# A minibinder against a DUF2787 protein

Let's begin with a tryptophan. It sat on a helix of our target, a DUF2787 family protein from Moritella viscosa, in a hydrophobic patch fringed with charged residues. Facing it was a 74-residue minibinder. Every structure and binding outcome here was computed rather than measured.

The target: MTIKINRPNGLKVSPRLIKRLIKLYGDNKVSPAHTFVTVNFRDKDYDAESGGYQPVEIAITKELDGDHWDVVYISNFRYFGYPFAELDIELDFNFDHRSFLMAGKKPMPLNLNVVHDVYQLWERNFLSYVGFGAFDEIKITSW

The starting binder: MRSFDEDDIEDRFYRLFAFLDNADDDDEEIIERYSERFRSYFSRAMTTDDPDEKALIFYLAKLSLEFLRFRRRR

Computed backbone of the complex, before any changes:
């Protein structure tokens, strides 16, 4: 089953990312009754000391009155802390609240030019990593 | 949770320039291109007063370097 996902306003999420989310939705046979989906990308070798590819989570939700889906957030995670590192949000692009968060900083509007620059370069890297198989676990959760 | 310190931003850029100076010389054209990009990010960071925006500009430099490093591993 193919769904349609709206491109968010204000931040230029590429068609390539949208198409990959649509394919992942279709390949994982998400229940038609479910209206919220998260896609979690993991490199099992990612570790606080040796590095690797940082986890990513993307959420989409079905519009209440339509048959289209919207992107809720795109989050990037990193290990923080010493001596016991803990996985937590490094970057968060929140389309519902139209806000951007970097760990340890105050929230910013999504439509700032510097936020757009960070997103574009981040997305280019992320899609490249997905393309050459950096994430060996991609988990779909829905409800 | 960690935060970027404004007093630390120049040191972070200096470490990135030092990394490029010590990089393998197998691809001098790519290294020169990334050095120019990092100088541009440094200039942009030094012309803003907002410490959160400075941290984001450093993050741009980090993203550029991470992609180069991962490409060279593979």
């Amino acid at each position: 089953m193919t769904i349609k996902i709206n491109r968010p306003n204000g931040l230029k999420v590429s068609p390539r990312l949208i198409k990959r989310l649509i394919k992942l939705y279709g390949d994982n046979k998400v229940s038609p009754a479910h209206t919220f989906v998260t896609v979690n990308f993991r490199d099992k070798d990612y570790d606080a000391e040796s590095g690797g590819y940082q986890p990513v989570e993307i959420a989409i939700t079905k519009e209440l009155d339509g048959d289209h889906w919207d992107v809720v957030y795109i989050s990037n995670f990193r290990y923080f802390g010493y001596p016991f590192a803990e996985l937590d949000i490094e970057l968060d692009f929140n389309f519902d609240h139209r806000s951007f968060l970097m760990a340890g900083k105050k929230p910013m509007p999504l439509n700032l030019n510097v936020v757009h620059d960070v997103y574009q370069l981040w997305e280019r890297n992320f899609l490249s990593y997905v393309g050459f198989g950096a994430f060996d676990e991609i988990k779909i959760t829905s409800w | 949770m960690r935060s970027f310190d404004e007093d630390d931003i120049e040191d972070r850029f200096y470490r990135l320039f030092a990394f490029l100076d010590n990089a393998d010389d197998d691809d001098e054209e790519i290294i020169e291109r990334y050095s120019e990009r990092f100088r541009s990010y440094f200039s942009r960071a030094m012309t803003t007063d907002d410490p959160d925006e400075k941290a984001l500009i450093f993050y741009l430099a980090k993203l550029s370097l991470e992609f180069l490093r991962f490409r060279r591993r593979r």

The binder laid its third helix across the patch, with Leu63 against that tryptophan, the target's Trp122. A script chose the swaps, and each trial was built on and compared with the best design so far, which I'll call the baseline.

## The third helix and its surroundings

The first trial was F67H, and the predicted hold on the target was neither firmer nor looser than the baseline's. On the third helix, Phe67 had rested against the target's Asn125, while the more polar histidine leaned on its Arg124. That seemed an even trade, and the phenylalanine stayed.

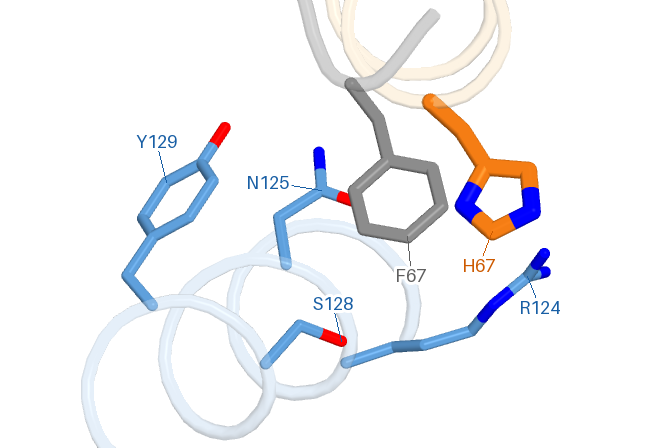
F67H beside target Arg124, Asn125 and Tyr129, with the old side chain gray, the new one orange and target residues blue. Each close-up shows one of several predicted models, with close polar atoms joined by dashes; the discussion ignores those that don't recur across predictions.

After P51T+E66R, the binder was predicted to hold on far more loosely. On the third helix, Pro51 had made no lasting contact, and Glu66 had only grazed the target's Gln54 and Tyr129. The variant could not be placed reliably and was dropped. Reversing a charge may have hurt, but neither swap was tested alone.

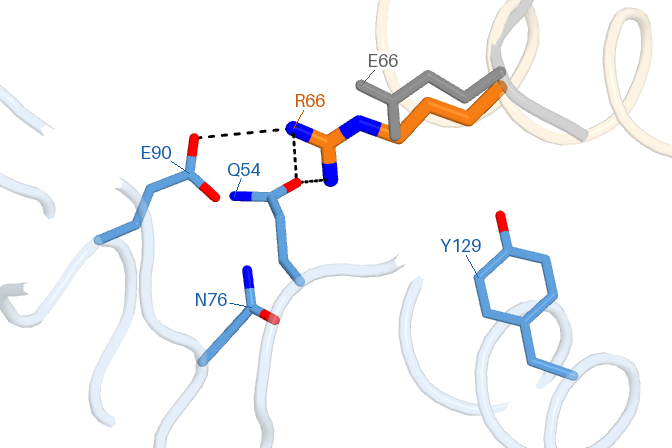
E66R among target Gln54, Asn76, Glu90 and Tyr129.

Next came Y41L, and the computed verdict was detrimental. Tyr41, on the binder's second helix, had just brushed the target's Leu121, and with leucine the pose became uncertain. Perhaps the ring supported the binder's own fold, since so light a contact explained little. The tyrosine was kept.

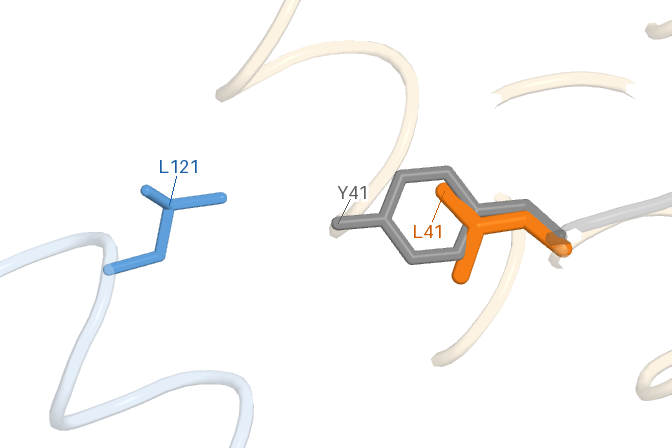
Y41L near target Leu121.

Under S3N, predicted binding was preserved. Neither serine nor asparagine, in the binder's opening loop, found a steady partner on the target, and the starting design remained the baseline.

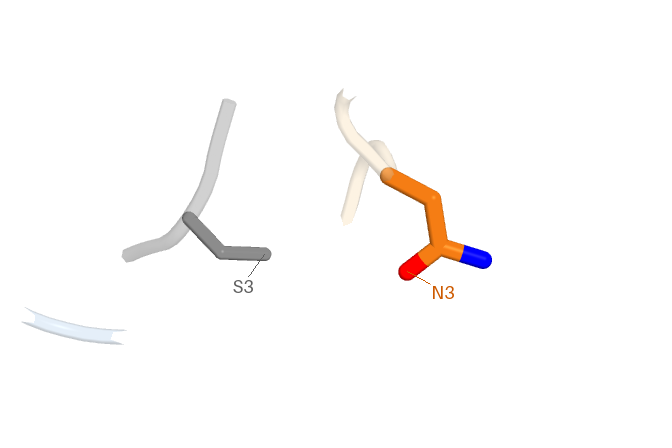
S3N, with the old binder laid onto the new pose and no target residue near enough to draw.

With E53Q+F67P, modelled binding moved upward, and the pair entered the baseline. Gln53 lay against the target's Val114 as the glutamate had, but without a charge. Pro67 only skimmed the target's Asn125, where the ring had rested, and the binder's Ala55 gained contact with target Lys105. A neutral side chain may have suited the valine better, or proline may have bent the helix usefully; we cannot divide the credit.

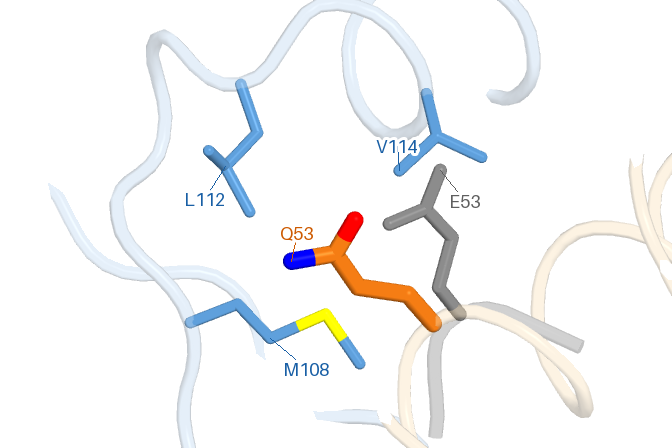
E53Q facing target Met108, Leu112 and Val114.

The M1S swap spared predicted affinity and was not carried forward. Neither residue at the binder's tip engaged the target steadily. Elsewhere, the binder's Lys62 lost its close approach to the target's Arg78, another positive charge, without evident benefit.

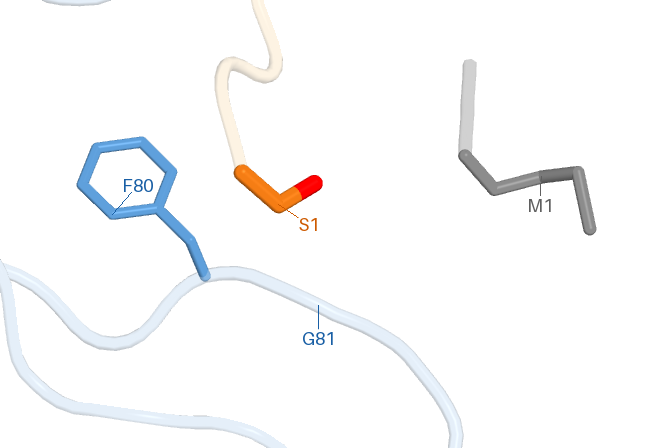
M1S near target Phe80 and Gly81, with the old binder overlaid on the new pose.

## The tyrosine edge, the loop and the hydrophobic patch

Judged against the baseline, the F70L variant's predicted hold was firmer, and we kept it. Late in the third helix, Phe70 had touched the target's Tyr53; leucine reached its Gly52 and Tyr129 as well. The smaller, branched side chain plausibly settled more easily among those rings. The binder also gained a salt bridge from Asp52 to target Lys105 and a hydrogen bond from Arg73 to the backbone of target Ser50.

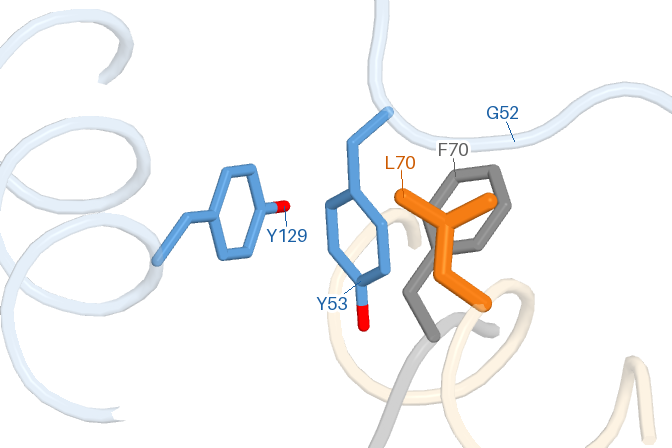
F70L beside target Gly52, Tyr53 and Tyr129.

After R2M, the binder was expected to hold on about as tightly as before. Arg2, in the opening loop, had lacked a stable partner in this baseline, whereas methionine met the target's Phe80. The pairing made chemical sense but apparently added little, and the baseline stood.

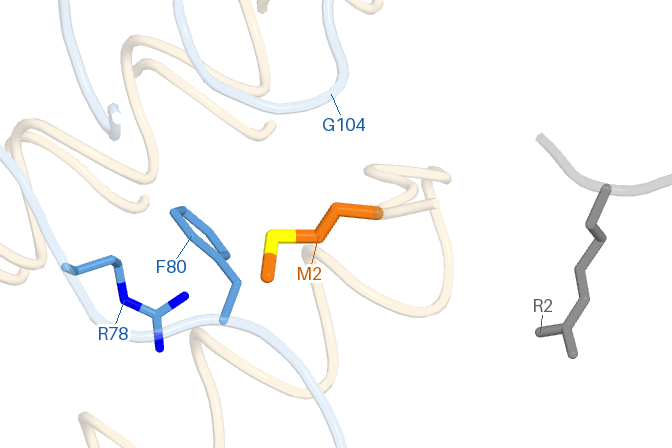
R2M near target Arg78, Phe80 and Gly104, with the old binder superposed on the new pose.

For L56A, the computed verdict was beneficial, giving us a new baseline. The binder's Leu56 had nestled among the target's Phe100, Met102, Met108, Val114, Val115 and Val118. Alanine retained only Met102 and Val114, yet its neighbor Ala55 now reached the target's Met102 and Lys105. Why would a smaller residue help? My reading is that removing bulk let this stretch of the third helix sit closer.

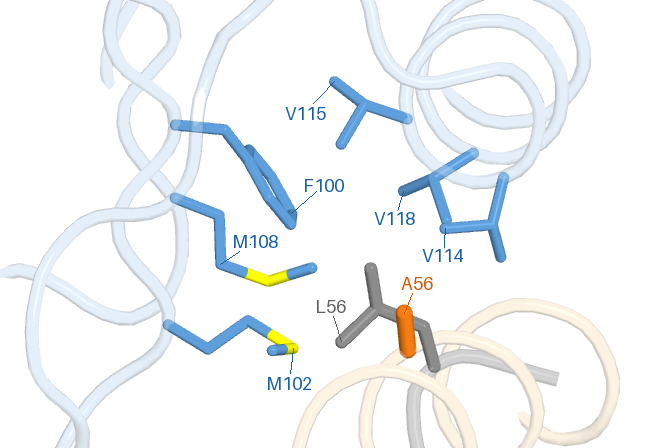
L56A amid target Phe100, Met102, Met108, Val114, Val115 and Val118.

Modelled binding under S3G was preserved, and the serine stayed. It had made only glancing contact with the target's Gly104, and glycine made nothing steady, so there was probably little to lose in this part of the loop.

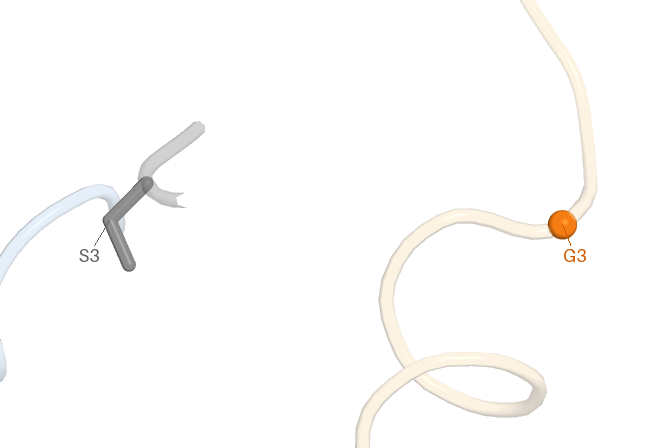
S3G, with the old binder laid onto the new pose and no target residue within drawing range.

With L63A, predicted binding moved downward, so the leucine was retained. Alanine kept the contact with the target's Leu121 and the backbone hydrogen bond to its Asn125, but no longer reached Trp122. The binder's Ala55 and Ala56 also came away from target Met102. Here, trimming a leucine probably left a gap beside the tryptophan.

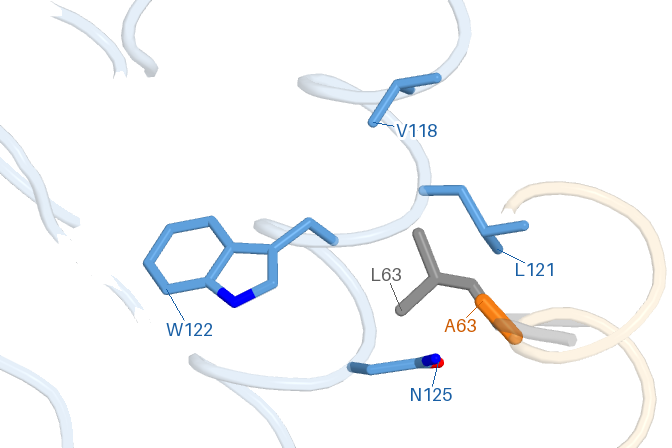
L63A opposite target Val118, Leu121, Trp122 and Asn125.

## The polar rim and the flanks

The K62I swap boosted predicted affinity and joined the baseline. On the third helix, Lys62 had formed a salt bridge with the target's Glu90 while sitting near its positive Arg78. Isoleucine made no steady target contact, but the binder's Asp7 now paired with that arginine, touched target Phe80 and hydrogen-bonded to the backbone of target Gly81. Removing a charge from this mixed environment may have been worth more than the lost bridge.

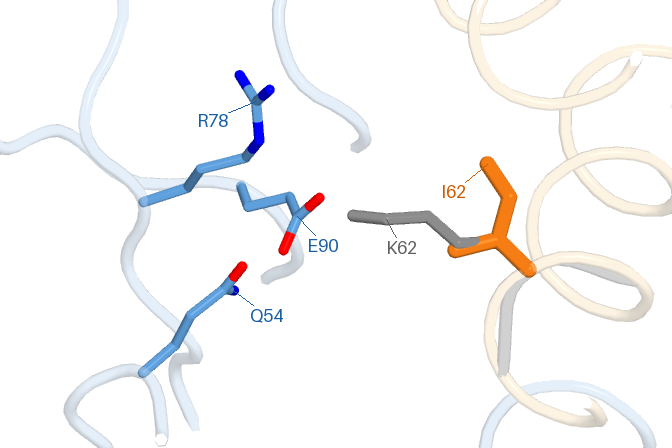
K62I near target Gln54, Arg78 and Glu90.

The A45F variant's computed hold was neither firmer nor looser, and it was set aside. Neither residue at this second-helix position engaged the target. Notice that the binder's Asp7 lost its new contacts while its Asp52 regained the bridge to target Lys105, which suggested that these outer contacts could be traded.

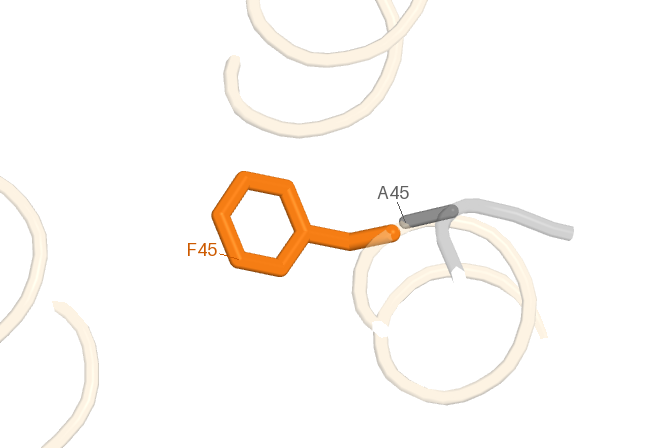
A45F, with no target residue close enough to draw.

After E66V, the binder was predicted to hold on far more loosely, and the swap was discarded. In this baseline, Glu66 both lay against the target's Tyr129 and hydrogen-bonded to it. Valine, whose side chain cannot make that bond, touched target Asn125 instead. The pose shifted and the binder's Asp7 lost its partners, so the link to Tyr129 probably helped position the helix.

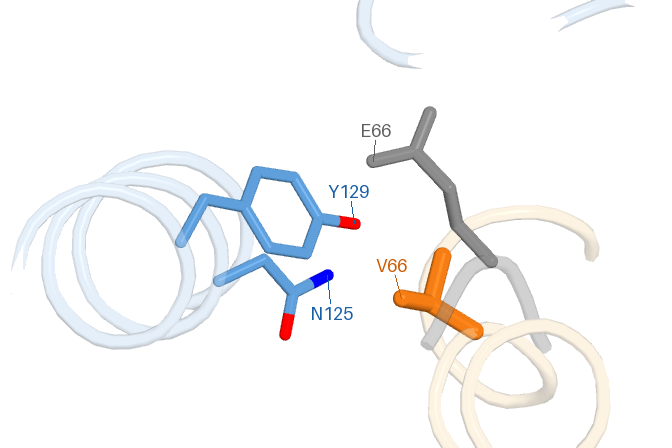
E66V beside target Asn125 and Tyr129.

For M1S+E66Q, the computed verdict was inconsequential, leaving the baseline in place. The binder's first residue still had no steady partner, and Gln66 kept both the packing and the hydrogen bond with target Tyr129. That suggested hydrogen bonding mattered more here than negative charge.

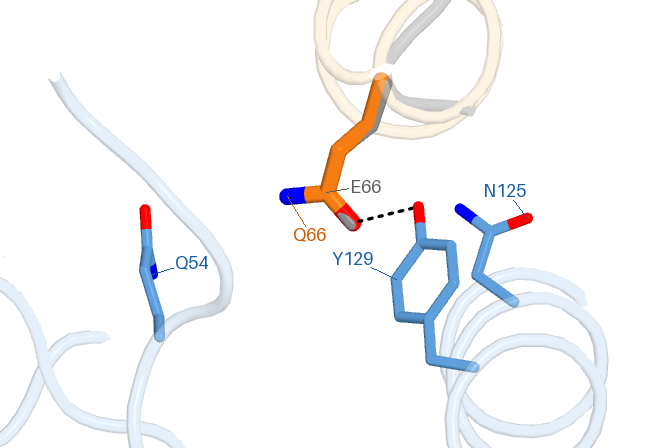
E66Q with target Gln54, Asn125 and Tyr129.

Under A55L, predicted binding was preserved, and the alanine stayed. Early in the third helix, Ala55 had touched the target's Met102, and the longer leucine added its Lys105. The binder's Asp8 also replaced Asp7 as the partner of target Arg78. There seemed to be room for bulk here, but no reward.

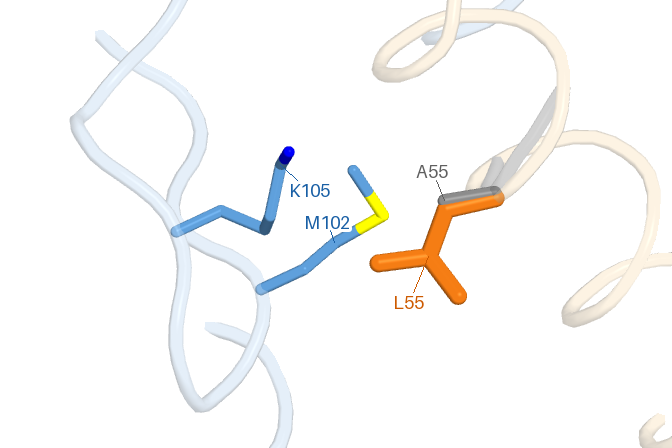
A55L against target Met102 and Lys105.

With R2M+E66Q, modelled binding moved downward, and the pair was dropped. Neither arginine nor methionine in the loop held a target contact, and Gln66 still bonded to and rested on target Tyr129. The contacts did not explain the loss. Both swaps had been tolerated in other backgrounds, which was no guarantee for the combination.

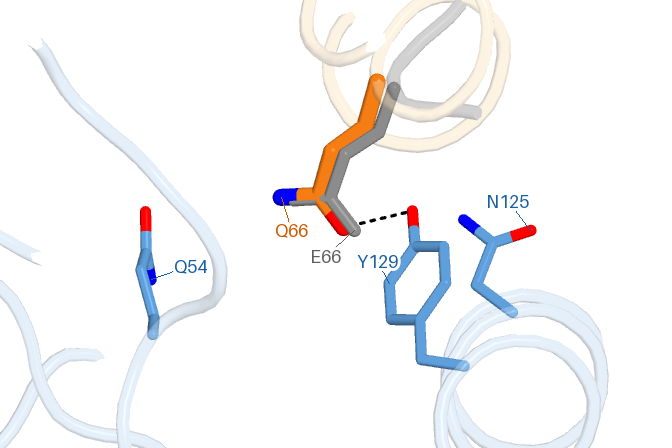
E66Q near target Gln54, Asn125 and Tyr129.

## The whole interface

The best design was the baseline reached with K62I. It carried E53Q+L56A+K62I+F67P+F70L and was predicted to bind far better than the start, with a confidently modelled interface.

Its sequence: MRSFDEDDIEDRFYRLFAFLDNADDDDEEIIERYSERFRSYFSRAMTTDDPDQKAAIFYLAILSLEPLRLRRRR

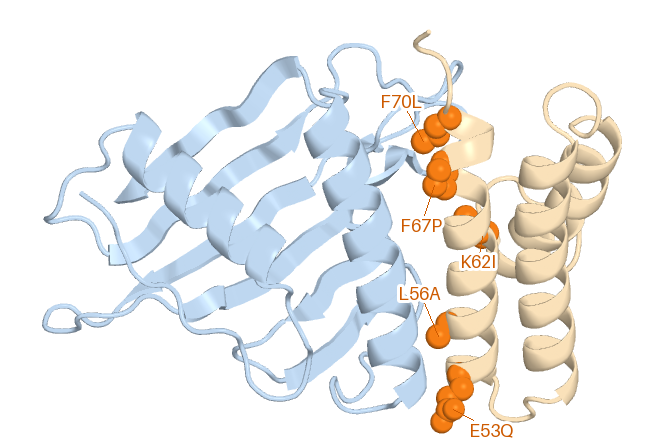
The final complex, with the target pale blue, the binder pale orange and side chains that differ from the start as orange spheres.

So what did this target want? The predictions favored a helix with hydrophobic side chains sized to each spot: alanine at 56 against the target's Met102 and Val114, leucine at 63 against its Leu121 and Trp122, and leucine at 70 against its Gly52 and Tyr53. The binder's Tyr59 and Leu60 completed that face, and its Arg44 paired with target Asp117, though none of these was varied.

Around that core, the predictions favored glutamate at binder position 66, hydrogen-bonded to target Tyr129, with glutamine a less dependable substitute. They preferred uncharged isoleucine to lysine at 62, and they favored Gln53 and Pro67, tested only as a pair. Single swaps in the opening loop offered little. The things to avoid, as modelled, were shrinking the binder's Leu63 to alanine, trading its Tyr41 for leucine and, above all, giving position 66 a side chain that could not keep the bond to the target's Tyr129.